# A helical minibinder against barrier-to-autointegration factor-like protein

Our target was the barrier-to-autointegration factor-like protein of therian mammals: MDHMSPRLRAFLSEPIGEKDVAWVDGISHELAINLVTKGFNKAYVLLGQFLLMHKREAEFQKWLICCCGATEFEARECSNCLKEWCSCFL

We started from this 89-residue minibinder: SEEEEEERERLAIRKIIGFLEEVANGVLVPEPGEDEEERRLRRRGRRLLRRLRRMLDRGEIRSWSDVADIVNEIQLIYAEIKRRRRARQ

Here is the predicted structure of the unmutated complex.
Amino acid sequence: MDHMSPRLRAFLSEPIGEKDVAWVDGISHELAINLVTKGFNKAYVLLGQFLLMHKREAEFQKWLICCCGATEFEARECSNCLKEWCSCFL
Amino acid sequence: SEEEEEERERLAIRKIIGFLEEVANGVLVPEPGEDEEERRLRRRGRRLLRRLRRMLDRGEIRSWSDVADIVNEIQLIYAEIKRRRRARQ
């Protein structure tokens, strides 16, 4: 039952801290470059965006796809990662 | 641009602090079955939130590093209280 990736497990075990945005699950190298270019170089900045959208996963995913160039798969995994993190720490 | 990035950081900080305060209305409220340690955690969490609110209201937060340690401690407090409550279910 506990088959989550090591990356996701590590992220979910800690406060948000000063982790780079690439720590968030689902973020490919190309998506990370796009996010950094748009000012989302740290995980806490991306968390702030997710919270600005009131944890509305569909809205956040649409924003990632349309404004940041994420694939649908990347957007879903990233949204799930942030949602799961929030359930632990918010 | 750098100005846009700085503004995005400030917005993220404000949203994270605001959400920590909002969540406190559930996590930092007394619950039946809490022990003295959980009570101490709740009190410390409220003190840290008040400190964050003062810093924010006074414009003392220039970057994430100004609040990262405080935010980390609150997040750990929230996680521990949630774990204790799940254990009582």

The site combined helical surface with loops. The binder's helix 1 ran from the target's Lys38, Gly39 and Phe40, past Tyr44, Leu47, Leu51 and Leu52, to the terminal Leu90. Its helix 3 lay against the target's loop from Pro15 to Glu18 and reached Trp85 and Phe89.

All structures and binding changes here were computed, not measured, with each outcome reflecting how a structure prediction model rated the variant's interface. Every step made substitutions in the best binder so far, which we call the reference, and was judged against it.

## Around the target's Pro15, Tyr44 and Leu52

The first step changed leucine 76 to alanine in helix 3, where the leucine rested against the target's Pro15. This was predicted to diminish binding, and the reference stayed. Ala76 made no lasting contact, and the binder's Leu20 and Ala79 also lost their partners, although Phe19 and Val23 found new ones near the target's C-terminus. A methyl group was probably too short to cover the proline ring.

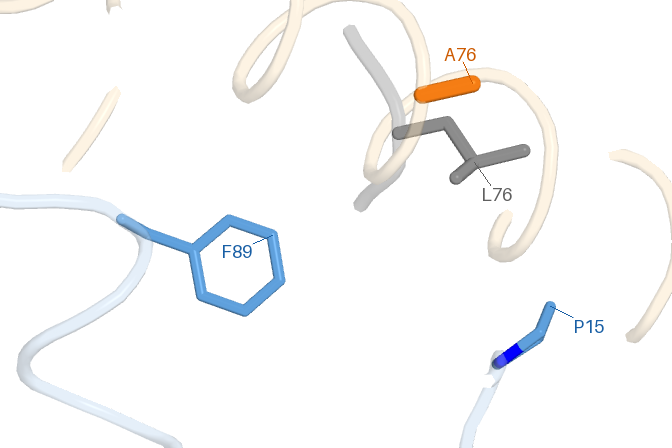
Leucine 76 to alanine is shown near the target's Pro15 and Phe89, with the old side chain in gray, the new one in orange and target residues in blue. These views use one predicted model apiece and draw its polar contacts as dashes; the text follows the consensus of the predictions, so the two can differ.

Next came leucine 11 to phenylalanine together with tryptophan 64 to phenylalanine. Leu11, in helix 1, only grazed the target's Leu52. Trp64, in helix 3, lay against the target's Ile16, Glu18 and Tyr44 and hydrogen-bonded to the backbone of Gly17. The predicted loss was large, and we kept the reference. The model could not place this binder reliably. Phenylalanine lacks the breadth and the NH donor of an indole ring, which may have mattered, but the substitution at position 11 could also have contributed.

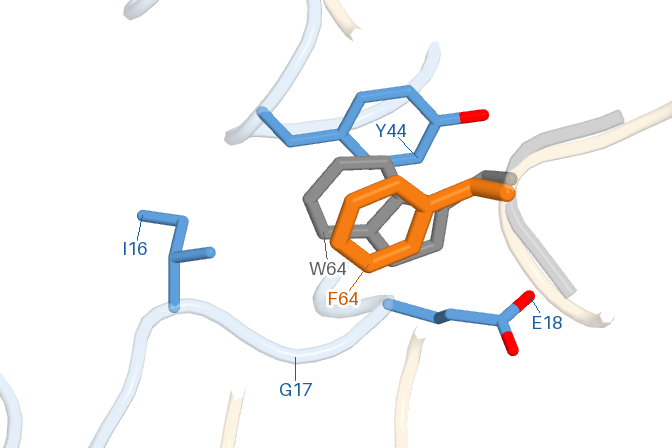
Tryptophan 64 to phenylalanine is shown with the target's Ile16, Gly17, Glu18 and Tyr44.

In helix 1, we then changed glutamate 5 to leucine and lysine 15 to leucine. Glu5 touched the target's Gly39, while Lys15 lay across Leu51 and Leu52. The pair was predicted to boost binding and became the reference. Leu5 still met Gly39, Leu15 settled against Leu52, and the binder's Tyr78 picked up the target's Leu90. Removing a charge from beside two leucines made chemical sense, though this step could not divide the credit.

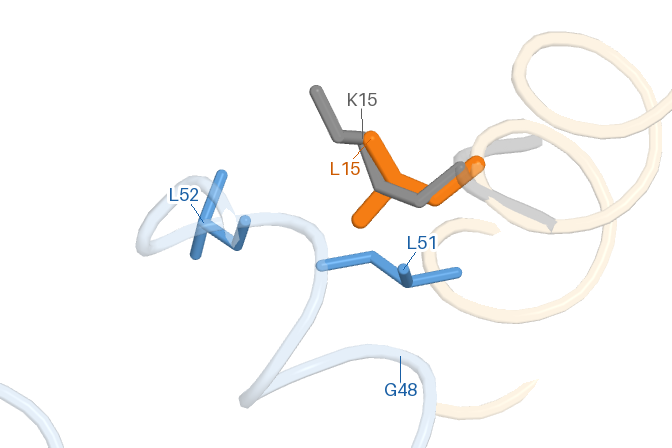
Lysine 15 to leucine is shown beside the target's Gly48, Leu51 and Leu52.

## Helix 3 and the loop from Pro15 to Glu18

The next substitution was serine 65 to glutamate, at a position that just brushed the target's Glu18. It brought a predicted gain and was carried forward. Glu65 had equally little contact with Glu18, so the interface offered no explanation, particularly as both residues were acidic. Glutamate favors helices more than serine does, and may have steadied the binder itself.

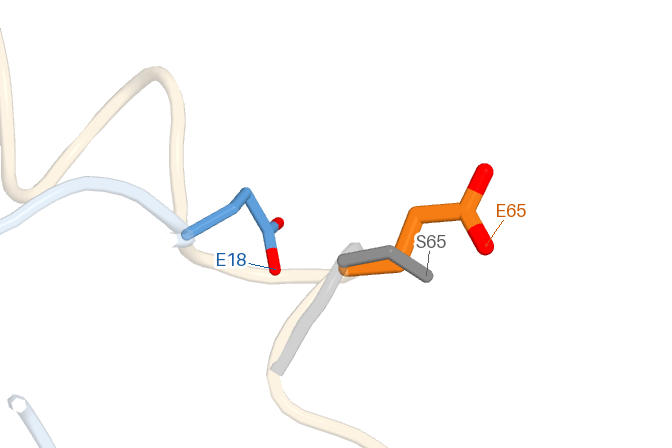
Serine 65 to glutamate is shown near the target's Glu18.

On this new reference we revisited leucine 76 to alanine, with the leucine still against the target's Pro15. Again there was a predicted loss, and Leu76 stayed. The alanine only skimmed Pro15 and Phe89, while the binder's Asn72 added a hydrogen bond to the backbone of the target's Gly17. That bond apparently did not make up for the missing nonpolar surface.

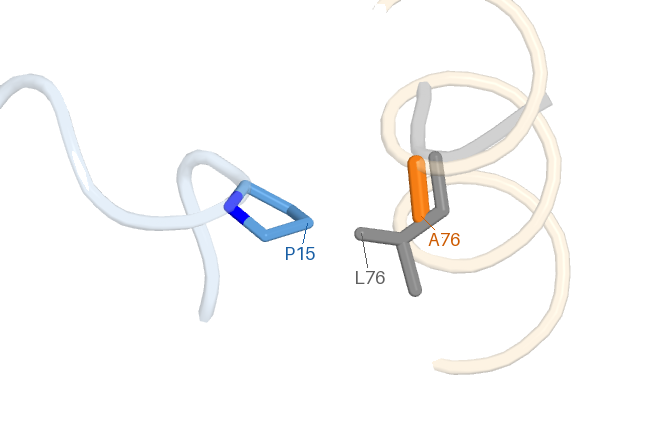
Leucine 76 to alanine is shown next to the target's Pro15.

## The surface from Lys38 to Leu47 and its neighbors

Back in helix 1, we changed isoleucine 16 to alanine. The binder's Ile16 nestled against the target's Tyr44 and Leu47. This single substitution was predicted to diminish binding sharply, and it was dropped. No dependable arrangement of the complex emerged. Trimming a branched side chain to a methyl group probably left a gap in the hydrophobic middle of the interface.

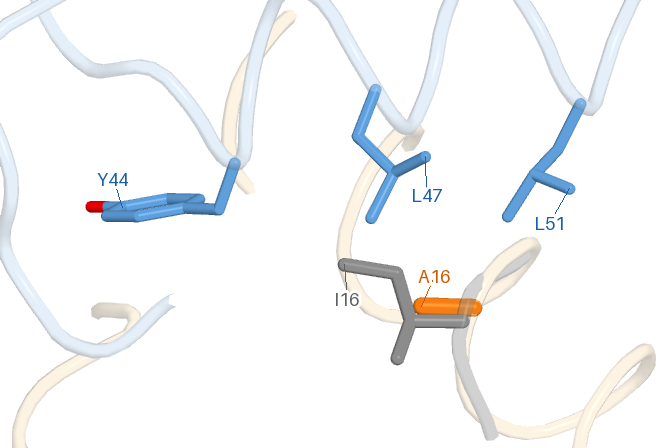
Isoleucine 16 to alanine is shown with the target's Tyr44, Leu47 and Leu51.

Then came arginine 8 to glutamate. The arginine hydrogen-bonded to the backbone of the target's Lys38 and leaned on Phe40. Predicted binding was essentially unchanged, so the reference stood. Glu8 kept the Phe40 contact without the hydrogen bond. Since even a charge reversal was tolerated, that bond seemed to contribute little, perhaps because water could readily take its place.

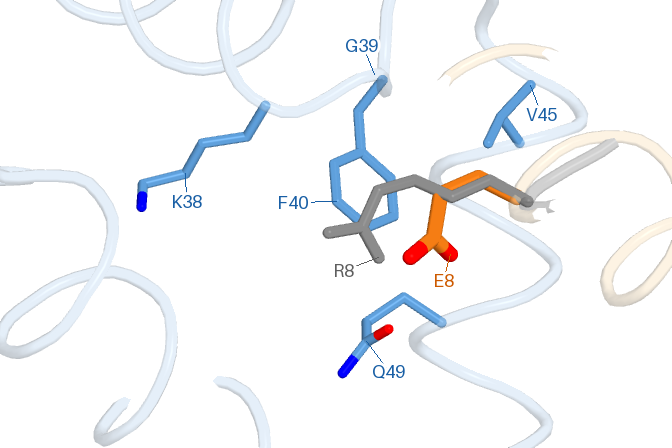
Arginine 8 to glutamate is shown among the target's Lys38, Gly39, Phe40 and Val45.

The following step paired valine 23 to lysine with tryptophan 64 to methionine. Val23, in helix 1, touched the target's Leu90, and Trp64 bridged Tyr44 and the loop from Ile16 to Glu18. A large predicted loss ruled the pair out. Lys23 still reached Leu90, but Met64 kept only Glu18 and Tyr44 and made no bond to Gly17. The binder's Glu9 and Gln75 lost their hydrogen bonds and Tyr78 left the target's Phe89, although the backbone of Glu65 gained a bond to Glu18. A flexible methionine may have braced the loop less well than a rigid ring, though the lysine's share was unknown.

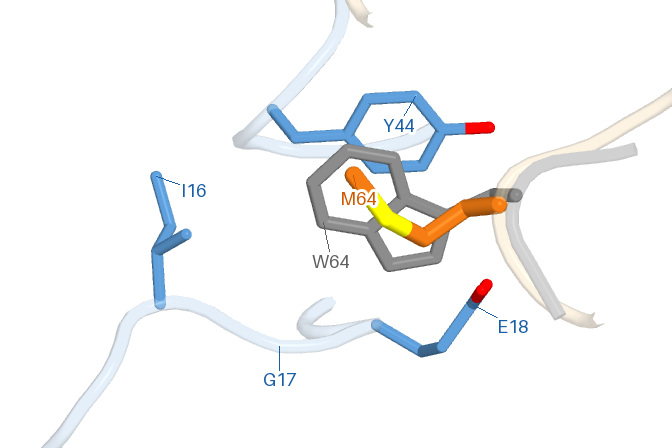
Tryptophan 64 to methionine is shown against the target's Ile16, Gly17, Glu18 and Tyr44.

We next combined glutamate 9 to aspartate with isoleucine 16 to alanine. Glu9, in helix 1, both touched and hydrogen-bonded to the target's Tyr44, while the binder's Ile16 met Tyr44 and Leu47. Binding was predicted to diminish greatly, and the reference held. The model found no convincing placement. Because Ala16 alone had done the same, we learned little about the shorter acid at position 9.

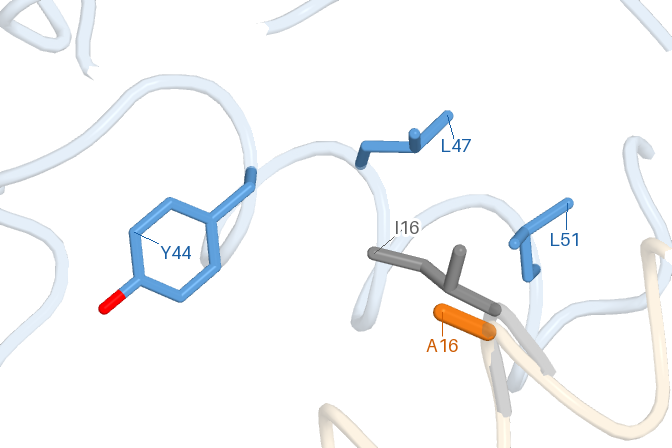
Isoleucine 16 to alanine is shown near the target's Tyr44, Leu47 and Leu51, with the variant laid onto the earlier design's pose.

## The Pro15 loop and the nearby leucines

In helix 3, we took glutamate 65 to serine and leucine 76 to alanine. Glu65 sat at the fringe of the target's Glu18, and Leu76 covered Pro15. The result was a large predicted loss, and neither substitution was kept. Ser65 remained marginal, Ala76 had no persistent partner, and the binder's Tyr78 let go of the target's Leu90. The drop exceeded that for Ala76 alone, consistent with also giving back the earlier benefit of Glu65.

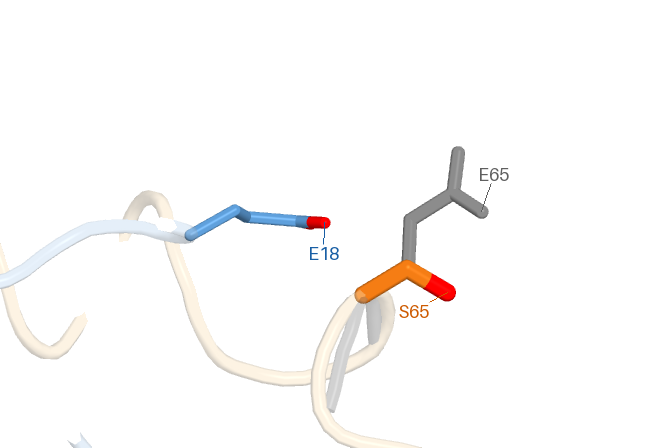
Glutamate 65 to serine is shown beside the target's Glu18.

Another step joined leucine 11 to alanine with glutamine 75 to aspartate. Leu11 had only a glancing contact with the target's Leu52. Gln75, in helix 3, fitted among the target's Pro15, Trp85 and Phe89 and hydrogen-bonded to the backbone of its Ile16. This variant was predicted to diminish binding severely and was set aside. Its position on the target was uncertain. Aspartate would bring a charge among nonpolar rings while sacrificing reach and the amide donor, making it the likelier cause, although neither substitution was tested alone.

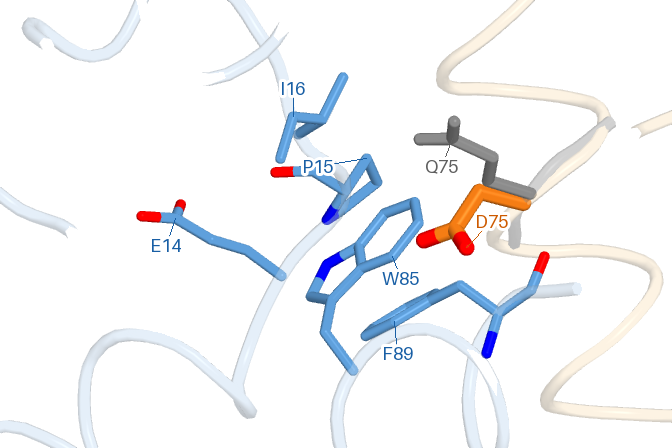
Glutamine 75 to aspartate is shown with the target's Pro15, Ile16, Trp85 and Phe89, with the variant laid onto the earlier design's pose.

We then tried isoleucine 16 to leucine with asparagine 72 to isoleucine. The binder's Ile16 lay against the target's Tyr44 and Leu47, and Asn72, in helix 3, against Pro15. The reference remained, as the predicted loss was large. Leu16 met Leu51 and Leu90 instead, Ile72 stayed on Pro15, and the binder's Trp64 added contact with Gly17 and a hydrogen bond to Glu18. The shift at position 16 suggested that shape mattered as well as hydrophobicity, but Ile72 may have shared the blame.

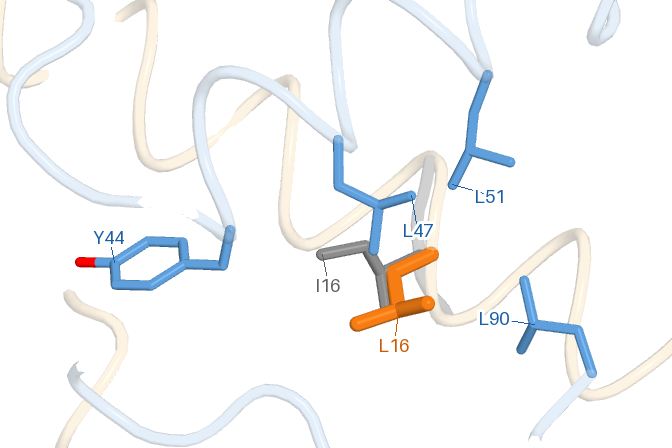
Isoleucine 16 to leucine is shown among the target's Tyr44, Leu47, Leu51 and Leu90.

## Along helix 1 and across to helix 3

Near the binder's N-terminus, we changed leucine 5 to tyrosine, where the leucine touched the target's Gly39. The prediction showed no real change in binding, and we kept the reference. Tyr5 retained Gly39 and also reached Asn41. Extra contact at this edge of the site apparently counted for little.

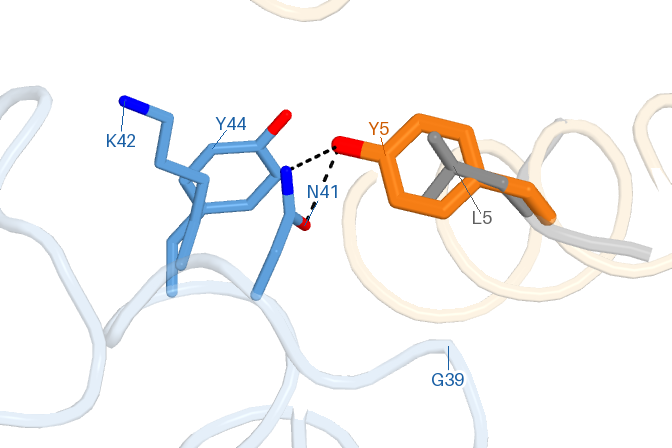
Leucine 5 to tyrosine is shown near the target's Gly39 and Asn41.

Next we made leucine 20 to glycine and asparagine 72 to tyrosine. Leu20, in helix 1, rested on the target's Leu90, and Asn72 on Pro15. Together they gave a large predicted loss and were discarded. Gly20 had no stable contact, Tyr72 spread over Glu14 and Pro15, and the binder shifted on the target. Its Leu15, Phe19 and Trp64 gained contacts, but Glu9 lost its bond to Tyr44, while Leu76 and Ala79 came away from Pro15 and Phe89. Glycine may have loosened helix 1, the bulky tyrosine may have displaced helix 3, or both.

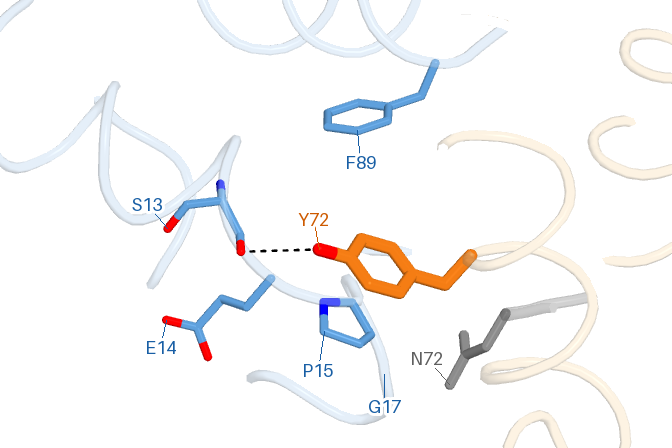
Asparagine 72 to tyrosine is shown with the target's Ser13, Glu14, Pro15 and Gly17.

The next step was glutamate 4 to alanine, at a helix 1 position with no regular target contact. Predicted binding held about level, leaving the reference in place. Ala4 did not engage the target either, as suited a position outside the interface.

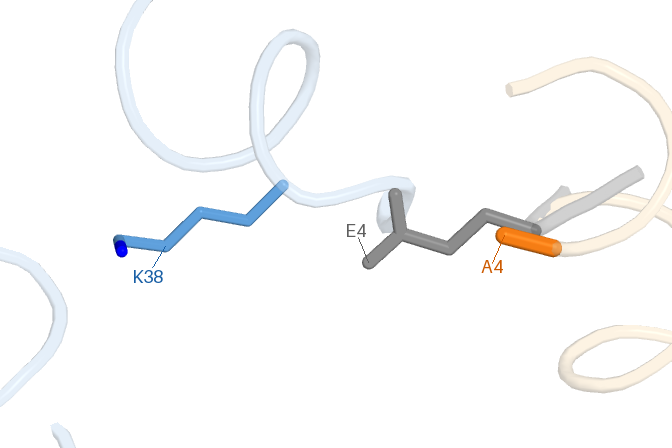
Glutamate 4 to alanine is shown with the target's Lys38.

We then changed leucine 5 to glutamate, the starting residue, and valine 23 to serine. Leu5 touched the target's Gly39, and Val23 its Leu90. The combination was predicted to boost binding and became the reference. Glu5 kept the Gly39 contact, while Ser23 hydrogen-bonded to the backbone of Leu90. The binder's Leu15 also gained the target's Leu51, and Phe19 gained Leu90. A small hydroxyl group plausibly suited the polar backbone at the chain's end, although the serine was never tested alone.

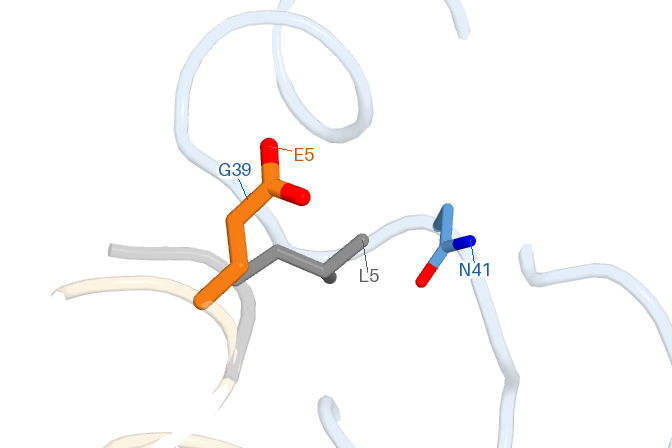
Leucine 5 to glutamate is shown near the target's Gly39 and Asn41.

We also tested glutamate 9 to isoleucine with tryptophan 64 to leucine. Glu9 touched and hydrogen-bonded to the target's Tyr44. Trp64 contacted Tyr44 and the loop from Ile16 to Glu18, with its bond to the Gly17 backbone. This time there was a predicted loss, so the reference stayed. Both new side chains touched only Tyr44, and both hydrogen bonds disappeared. The binder's Ile16 regained Tyr44 and the Glu65 backbone bonded to Glu18, but Phe19 lost Leu90. Nonpolar contact alone seemed a poor exchange for the original pair's polar bonds and grip on the loop.

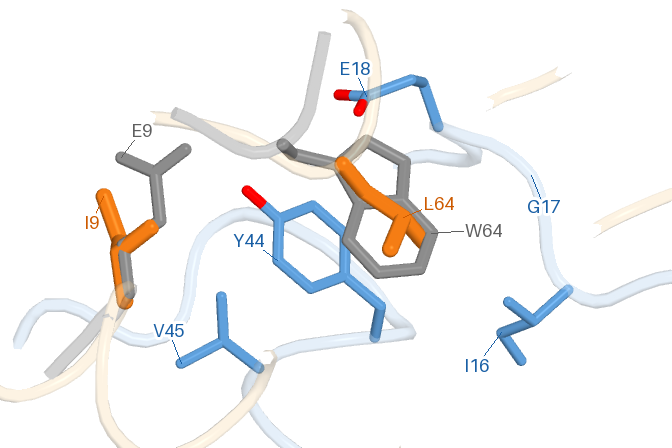
Tryptophan 64 to leucine and glutamate 9 to isoleucine are shown with the target's Ile16, Gly17, Glu18, Tyr44 and Val45.

## What the target wants

The best design overall carried lysine 15 to leucine, valine 23 to serine and serine 65 to glutamate. It showed a large predicted gain over the start, and its interface was modelled with confidence.

Its sequence was: SEEEEEERERLAIRLIIGFLEESANGVLVPEPGEDEEERRLRRRGRRLLRRLRRMLDRGEIRSWEDVADIVNEIQLIYAEIKRRRRARQ

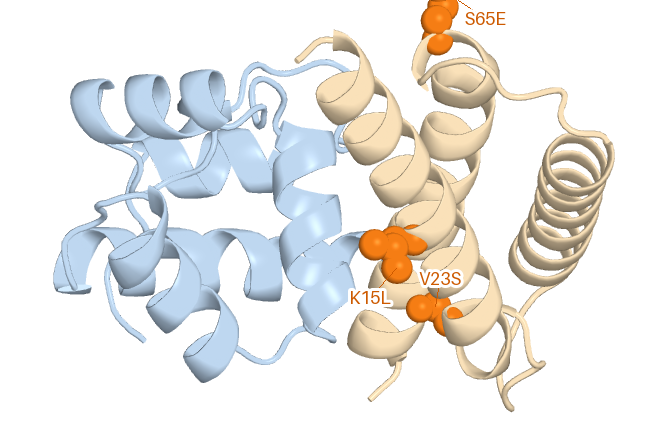
The whole final complex is shown with the target in pale blue, the binder in pale orange and the side chains that differ from the start as orange spheres.

The predictions favored a well-fitted hydrophobic center. The clearest evidence was for the binder's Ile16 against the target's Leu47, and Leu76 against Pro15, since alanine at either position was enough for a predicted loss. The binder's Leu15, Phe19 and Leu20 extended that surface over the target's Leu51, Leu52 and Leu90.

They also favored side chains that could hydrogen-bond to the target's backbone: the broad Trp64 at Gly17, the neutral Gln75 at Ile16 and the small Ser23 at Leu90. These, like Leu15, Leu20 and the Glu9 bond to Tyr44, were judged only through paired substitutions. Glutamate was preferred to serine at binder position 65, for reasons the contacts left open, while positions 4, 5 and 8 tolerated quite different chemistry.

The predictions argued most directly against shortening the binder's Ile16 or Leu76. More tentatively, they argued against replacing Trp64, putting an acid at position 75 or glycine at position 20, and placing bulky hydrophobic residues at position 72.